# Design review: a minibinder for an ArsR-type helix-turn-helix protein

Target sequence, from a bacterial HTH arsR-type domain-containing protein: MQLEEVAKALKELGHPTRLFIFKHLVKAGEQGLPVGDLQKQLGIPASTLSHHISALVSVGLVKQNRESRTLMCVSQYEILEAIIEFLREECCVNSKK

Starting binder, 69 residues: RLLVEYKEDDIYSLEYEKGDVKFGIVISKDDDGIELGLYNLDEYDYDKVIYNNPSEEEVKEFIEKIESI

This is the structural model for those sequences.
């Protein structure tokens, strides 16, 4: 991932509500969670939740899939791993004596 | 008609019902600018419309989309 992509993803993930959403989707795994279930757990209006999910989708951390009449939200754990690798790689290569 | 008015930090959300359609309007601001969002709430985000740092003309378009519901 490029620096700007990582920065945008971290910025969006850095909101408590979006972090909560992402953690729940990670726990749910490949199946994800219906958007309605996320709303019930958060206790916020549908429009506010839609805004937060849209932000996570825009940076690739969440993907939405329609299954019949249900909108499923799925975490993109591979993107999280790429962000972690970006931050970790080249650790300490410029350490000075 | 207005069903919900909600504010969280720099996020302002309104939810309306017009006929058989429920929709949400979200106005948000951060250090990158202003975002306008229109969300269809009956199917959870299938027909969303988002404008980032809209011009005056884009604001008019946004309002016209709301009025056309």
């Amino acid at each position: 991932m490029q620096l700007e992509e990582v920065a945008k993803a971290l910025k969006e993930l850095g909101h408590p509500t979006r972090l909560f959403i992402f953690k729940h989707l990670v726990k749910a795994g490949e199946q994800g969670l219906p958007v309605g279930d996320l709303q019930k757990q958060l206790g916020i209006p549908a429009s506010t939740l839609s805004h937060h999910i849209s932000a996570l989708v825009s940076v690739g951390l969440v993907k939405q899939n329609r299954e019949s009449r249900t909108l499923m939200c799925v975490s993109q754990y591979e993107i999280l791993e790429a962000i972690i690798e970006f931050l970790r790689e080249e650790c300490c290569v410029n350490s000075k004596k | 008609r207005l069903l919900v008015e909600y504010k969280e930090d720099d996020i302002y959300s309104l939810e309306y019902e017009k006929g058989d359609v429920k929709f949400g309007i979200v106005i948000s601001k951060d250090d990158d600018g202003i975002e306008l969002g229109l969300y269809n709430l009956d199917e959870y985000d299938y027909d969303k419309v988002i404008y980032n740092n809209p011009s005056e003309e884009e604001v008019k378009e946004f309002i016209e989309k709301i009025e056309s519901i």

The site centred on target residues Ile44 and Pro45 and the helix that follows them, from Ala46 to Ser54. Around it lay the target's Lys11 and His15, the helical residues Val35, Gly36 and Gln39, and the strand residues Gln64, Arg66 and Leu71. The binder met this surface with a row of strands and their connecting loops.

All structures and binding outcomes here were computed, and none was measured. Every mutation was in the binder, and each mutant was built on and compared with the incumbent, the best design up to that point.

## V4Y

Binder Val4, on the first strand, rested against target Pro45. Replacing it with tyrosine was predicted to impair binding. The model could not place the mutant reliably, so any explanation is tentative, but the ring may have been too large for this spot.

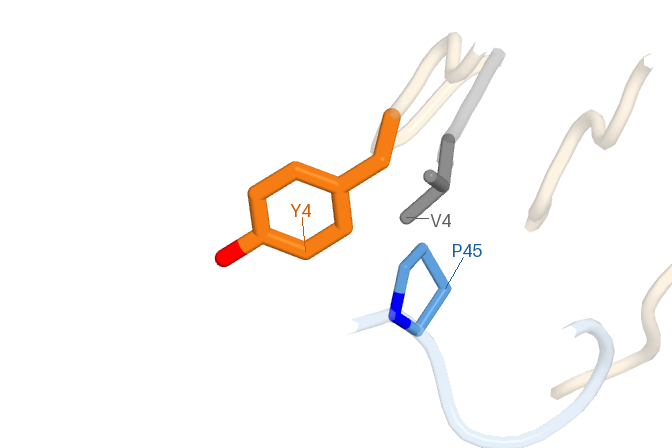
V4Y beside target Pro45, with the old side chain gray, the new one orange and target residues blue. Only one of the repeated predictions is pictured each time, with dashes for its possible hydrogen bonds; the text counts only contacts that most of the models share.

## Y6R/Y39F

Binder Tyr6, on the first strand, lay against target Pro45 and Thr48, while Tyr39, on the fourth, touched target Ser50. The pair of mutations was computed to be unfavorable. No dependable binding mode emerged. The loss of an aromatic face at 6 or of a hydroxyl at 39 could have been responsible.

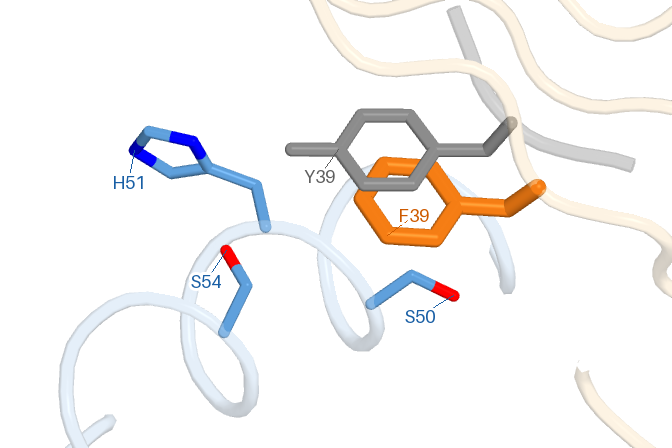
Y39F with target Ser50, His51 and Ser54.

## L41I

In a binder loop, Leu41 covered target Ala46 and Ser47. Isoleucine was predicted to be harmless but no improvement, and was not kept. It retained Ala46 and gave up Ser47, while binder Tyr46 left target Arg66. The position apparently tolerated a differently branched hydrophobic residue.

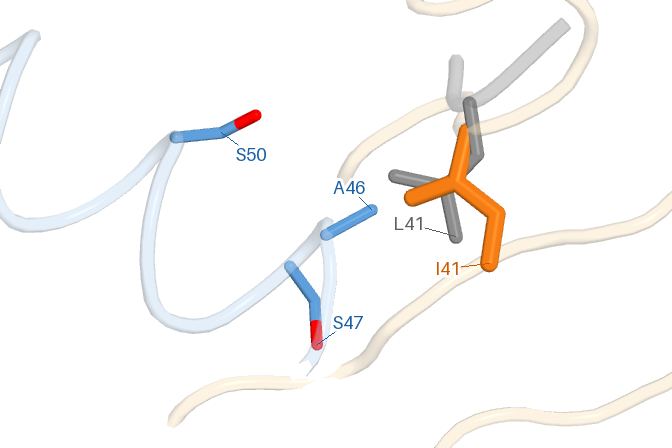
L41I with target Ala46, Ser47 and Ser50.

## Y46K

Binder loop residue Tyr46 leaned on target Arg66 and Leu71. With lysine there, the design was about as likely to bind, by the model, and the incumbent stayed. Lys46 found no lasting partner, but neighbouring Asp45 formed a salt bridge with target Arg66 and touched Leu71, perhaps compensating for the missing ring.

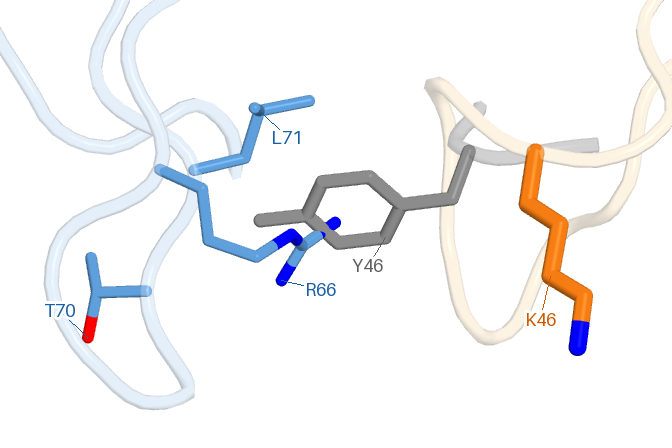
Y46K with target Arg66, Thr70 and Leu71.

## E15D/E35I/Y44W

On the binder's second strand, Glu15 hydrogen-bonded to target Ser47 and the backbone of Ala46 and Ser47. Glu35, on the fourth strand, grazed target His51, and loop residue Tyr44 touched target Val35 and Leu71. Together the mutations were expected to help, and this mutant became the incumbent.

Asp15 kept a hydrogen bond to Ser47, and Ile35 settled against His51, to which binder Ser28 and Tyr39 now hydrogen-bonded. Trp44 spread over target Val35, Gln39, Ala46 and Leu49, its backbone bonding to Arg66. The broad indole plausibly filled this largely nonpolar patch better, although no one mutation could be credited.

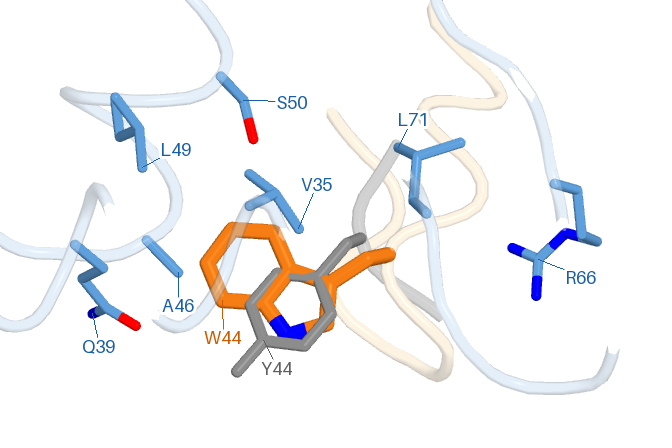
Y44W with target Val35, Gln39, Ala46, Leu49, Ser50, Arg66 and Leu71.

## V26Q/D30W/D45Q

Binder Val26, on the third strand, sat against target Ser47 and His51. Loop residues Asp30 and Asp45 formed salt bridges with target Lys11 and Arg66, respectively. This combination was predicted to be very harmful. The complex could not be modelled with confidence. Putting a longer, polar side chain at the central valine while removing both charge pairs offered several possible causes.

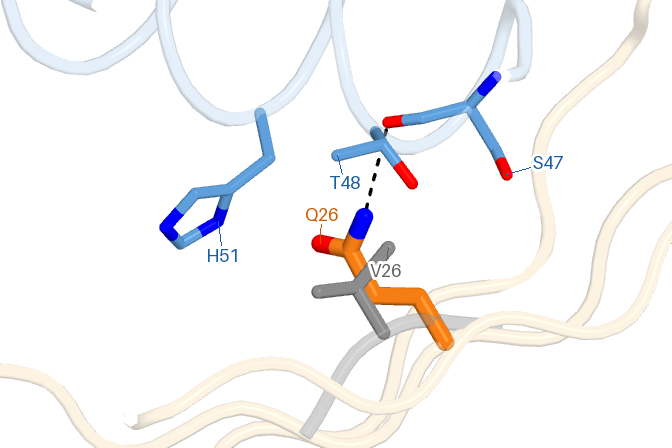
V26Q with target Ser47, Thr48 and His51.

## D9L/V26Y/W44I

Binder loop residue Asp9 only brushed target His15, Val26 lay on target Ser47 and His51, and Trp44 occupied the patch around target Val35. The mutant was far less likely to bind, by the model. Its placement was uncertain. Tyrosine may have crowded the target helix, and isoleucine probably could not cover the area that tryptophan had.

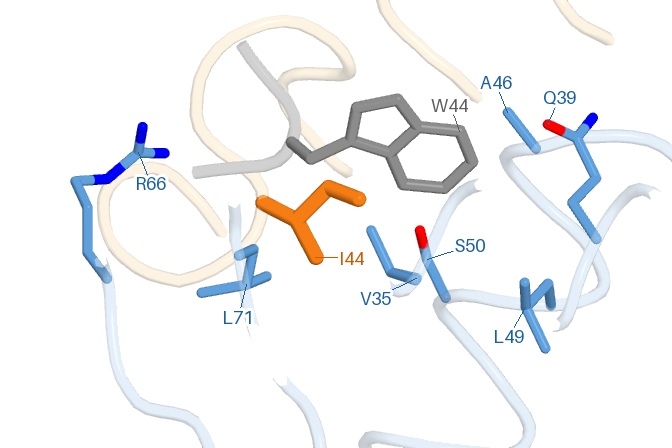
W44I, laid onto the earlier design's pose, with target Val35, Gln39, Ala46, Leu49, Ser50, Arg66 and Leu71.

## V4L/E8L/D9E

Binder Val4 touched target Pro45. In the following loop, Glu8 hydrogen-bonded to target Thr17 and Asp9 skimmed target His15. These changes were expected to hurt. Leu4 and Glu9 kept their predecessors' contacts, but Leu8 had no steady partner, and binder Tyr6 slipped off target Ile44. An exposed leucine or extra bulk beside Pro45 might explain the decline.

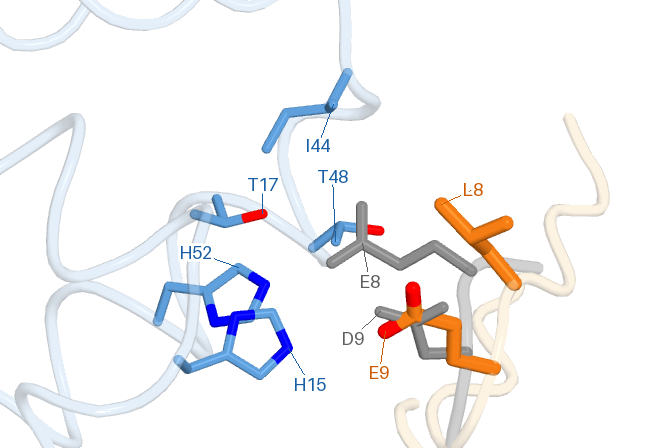
E8L and D9E with target His15, Thr17, Ile44, Thr48 and His52.

## D42N/D45S

In the loop carrying Trp44, binder Asp42 had no stable target contact, while Asp45 paired with target Arg66. The double mutation was predicted to improve binding and was carried forward. Asn42 still made no lasting contact, Ser45 hardly reached Arg66, and binder Glu8 lost its bond to target Thr17. The contacts did not explain the gain, though removing charges may have eased repulsion within this acidic loop.

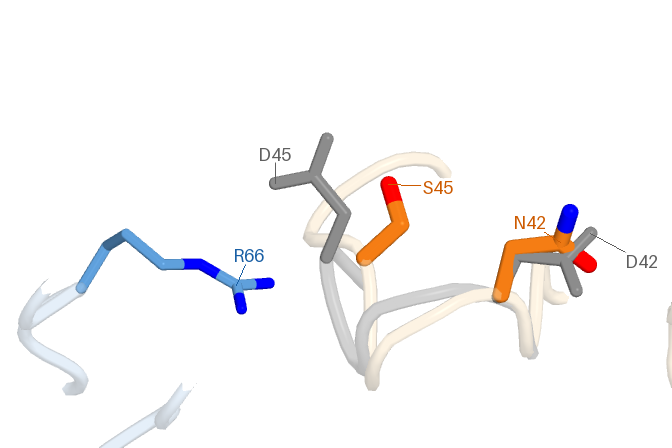
D45S and D42N with target Arg66.

## Y46E

Binder Tyr46 now hydrogen-bonded to the backbone of target Gln64 and Asn65 and lay against Gln64 and Leu71. Glutamate was computed to be favorable, giving a new incumbent. Glu46 kept only the Leu71 contact. Since lysine had earlier made no difference, a negative charge near target Arg66 was a plausible advantage, but no salt bridge appeared to support it.

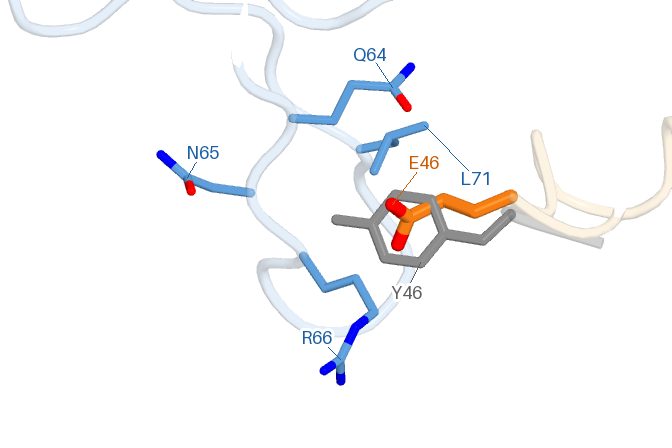
Y46E with target Gln64, Asn65, Arg66 and Leu71.

## D15E/I35S/L41Q

Binder Asp15 hydrogen-bonded to target Ser47, Ile35 rested on target His51, and Leu41 covered target Ala46 and Ser47. The three mutations were predicted to impair binding severely. Glu15 regained its backbone bonds and Gln41 added a hydrogen bond to target Ser50, but Ser35 scarcely reached His51. The extra polar contacts seemingly could not make up for lost hydrophobic cover.

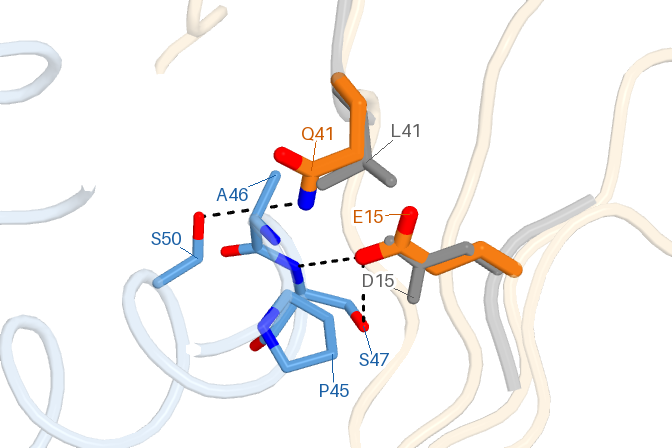
D15E and L41Q with target Pro45, Ala46, Ser47 and Ser50.

## I11N/Y39T

Binder Ile11, on the second strand, lightly touched target His15, Thr48 and His52. Tyr39 lay across target Ser50 and His51 and hydrogen-bonded to the latter. This pair was expected to hurt badly. Asn11 bonded to target His51 and His52, and other hydrogen bonds appeared, but Thr39 only grazed Ser50 and binder Ile35 left His51. The likely cost was the loss of packing around that histidine.

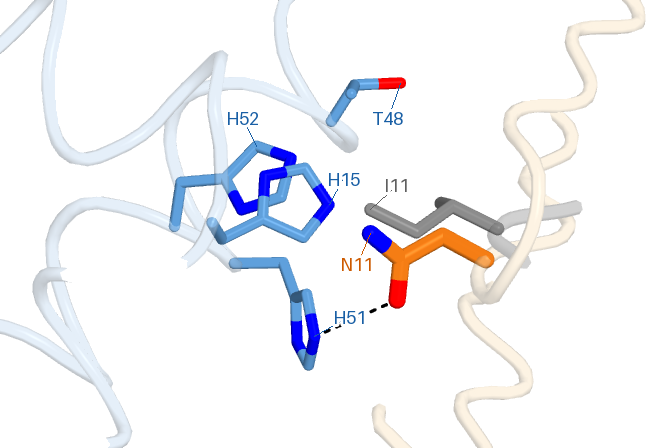
I11N with target His15, Thr48, His51 and His52.

## L14S/D30R/W44L

Binder Leu14, on the second strand, made slight contact with target Ser47. Asp30 paired with target Lys11 but sat close to the like charge of Glu12, and Trp44 spanned target Val35, Gly36, Gln39, Ala46, Leu49 and Leu71. The mutant was computed to be highly unfavorable.

Arg30 paired with Glu12 but approached target Arg18, exchanging one repulsion for another. Leu44 held no steady contact, and binder Glu46 left Leu71. Emptying the tryptophan's patch was a likely cause, though Ser14 may also have destabilized its strand.

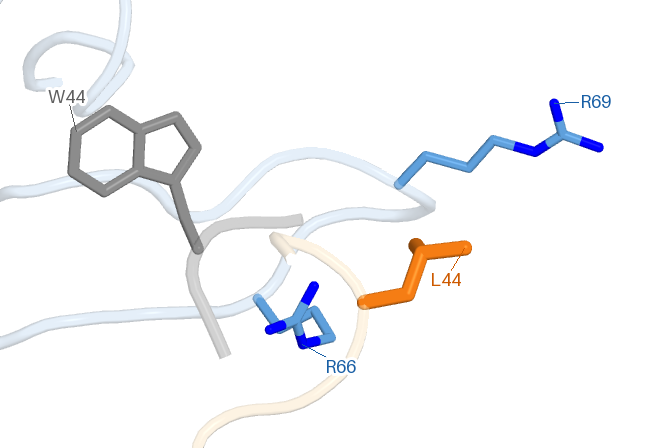
W44L, with the old binder laid onto the new pose, and target Arg66 and Arg69.

## E8S/S28N/K65L

Binder Glu8 was again hydrogen-bonded to target Thr17. Ser28, on the third strand, touched and hydrogen-bonded to target His51, while Lys65, in the binder's helix, had no stable target contact. The mutant was more likely to bind, by the model, and replaced the incumbent.

Asn28 kept both interactions with His51, whereas Ser8 and Leu65 had no lasting partners. Elsewhere, binder Asp10 bonded to target His15, Ile11 met target Thr48, Glu46 met target Gln64, and Asp30 was no longer close to target Glu12. A small improvement in overall seating may have mattered more than any single side chain.

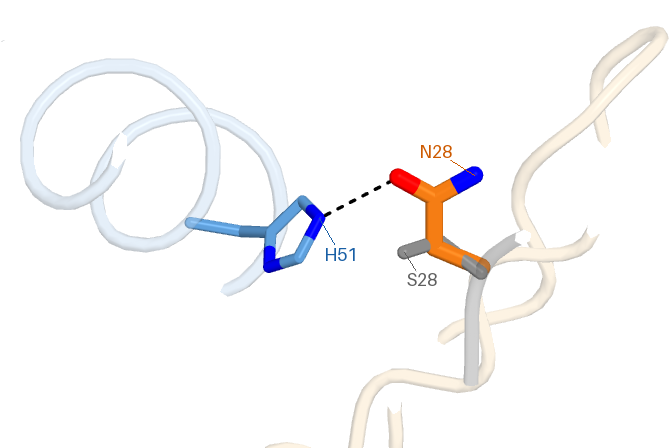
S28N with target His51.

## Y6W/E46S/K48D

Binder Tyr6 covered target Pro45 and Thr48, Glu46 touched target Gln64 and Leu71, and Lys48, on the fifth strand, lay against target Ser54. Changing all three was predicted to be very harmful. Trp6 kept only Pro45, and the shorter Ser46 and Asp48 made no steady contacts. Binder Glu43 gained a salt bridge with target Arg66, apparently too little to offset losses at both edges of the interface.

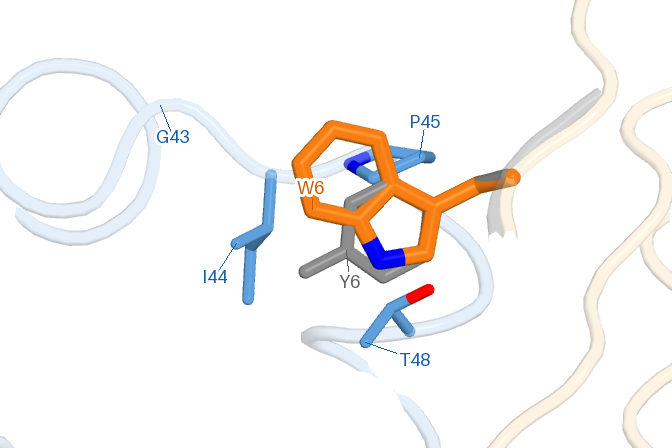
Y6W with target Gly43, Ile44, Pro45 and Thr48.

## Y39D/E43Q/I50S

Binder Tyr39 engaged target Ser50 and His51, the backbone of loop residue Glu43 bonded to target Arg66, and Ile50, on the fifth strand, brushed target Ser54. Predicted binding was greatly impaired. Gln43 preserved the backbone bond, and Asp39 bonded to target Ser50 but lost His51, while binder position 50 lost touch with the target. As with threonine, a short polar residue at 39 seemed a poor substitute for the ring.

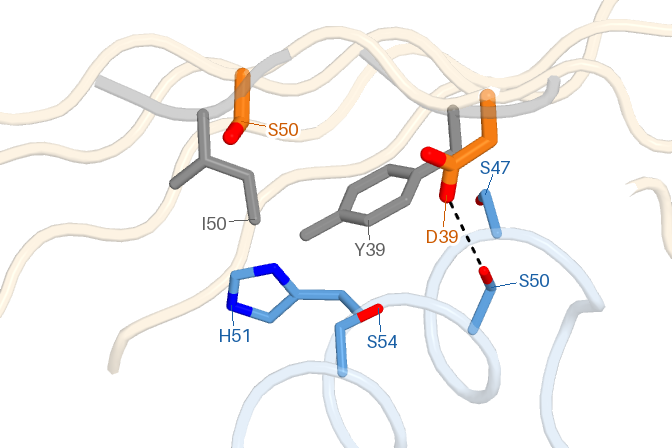
Y39D and I50S with target Ser47, Ser50, His51 and Ser54.

## Y6G/E43R/E46K

Binder Tyr6 lay on target Pro45 and Thr48, Glu43 bonded through its backbone to target Arg66, and Glu46 touched target Gln64 and Leu71. The model made this mutant much less likely to bind. Gly6 hardly touched Pro45 and Arg43 lost the backbone bond, although Lys46 kept the glutamate's contacts. Both the missing ring and the new positive charges near Arg66 could have contributed.

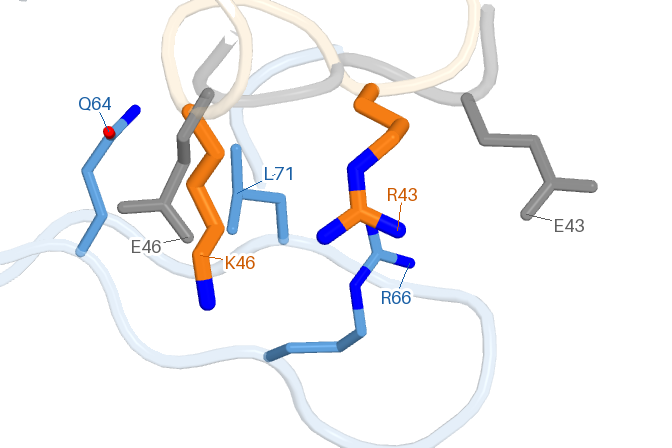
E46K and E43R with target Gln64, Arg66 and Leu71.

## D15E

Binder Asp15 hydrogen-bonded to target Ser47 and the backbone of Ala46, at the start of the helix, where exposed amide groups commonly favor a carboxylate. Restoring glutamate was computed to be unfavorable. Glu15 added packing and a backbone bond at Ser47, while binder Ile11 gained target His51 and Asp10 lost target His15. The local contacts did not explain the result, but the longer side chain may have shifted the binder or cost more to immobilize.

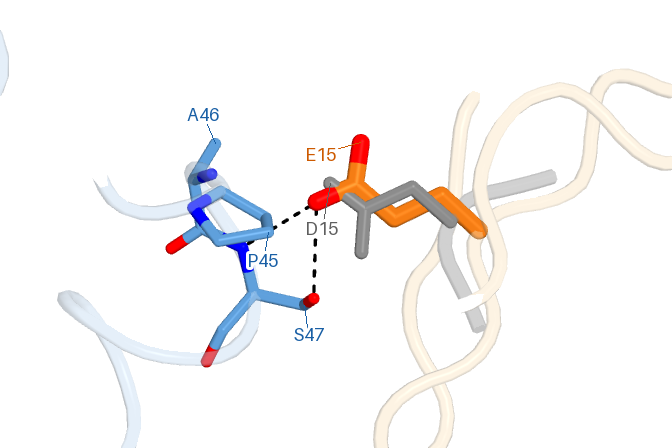
D15E with target Pro45, Ala46 and Ser47.

## The final design

The best design was the E8S/S28N/K65L mutant, which also carried E15D/E35I/Y44W, D42N/D45S and Y46E. It was predicted to bind far better than the starting design, with a confidently modelled interface.

Final sequence: RLLVEYKSDDIYSLDYEKGDVKFGIVINKDDDGIILGLYNLNEWSEDKVIYNNPSEEEVKEFIELIESI

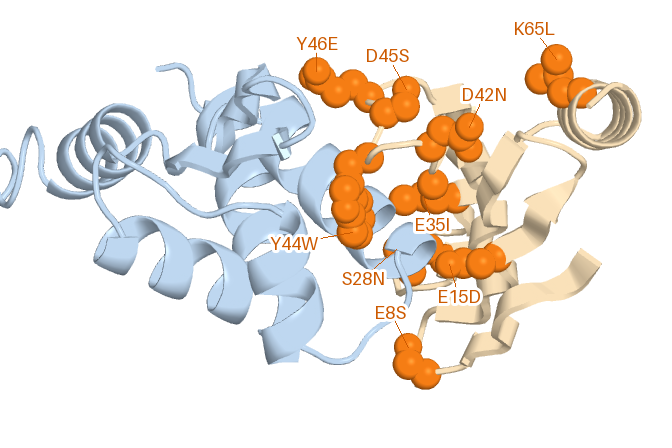
The final complex, with the target pale blue, the binder pale orange and side chains that differ from the start as orange spheres.

## What this target wanted

The predictions favored close packing along the target helix. Binder Val26, Ile35 and Tyr39 surrounded target His51, with Asn28 and Tyr39 supplying hydrogen bonds. Leucine or isoleucine at binder 41 covered target Ala46, and aspartate at 15 suited the start of the helix better than glutamate.

On one flank, the favored designs placed tryptophan at binder 44 over target Val35, Gly36, Gln39, Ala46, Leu49 and Leu71, and glutamate at 46 beside target Gln64 and Leu71. On the other, a compact Val4 and an aromatic Tyr6 covered target Pro45, while Asp32 paired with target Lys11.

The predictions argued against tyrosine at binder 4. They also disfavored mutants that shrank Trp44 or Tyr39, replaced Tyr6 or Val26, or made Ile35 or Leu41 polar, although those changes were tried only in combinations. Added hydrogen bonds and salt bridges repeatedly failed to rescue predicted binding where hydrophobic packing had been lost.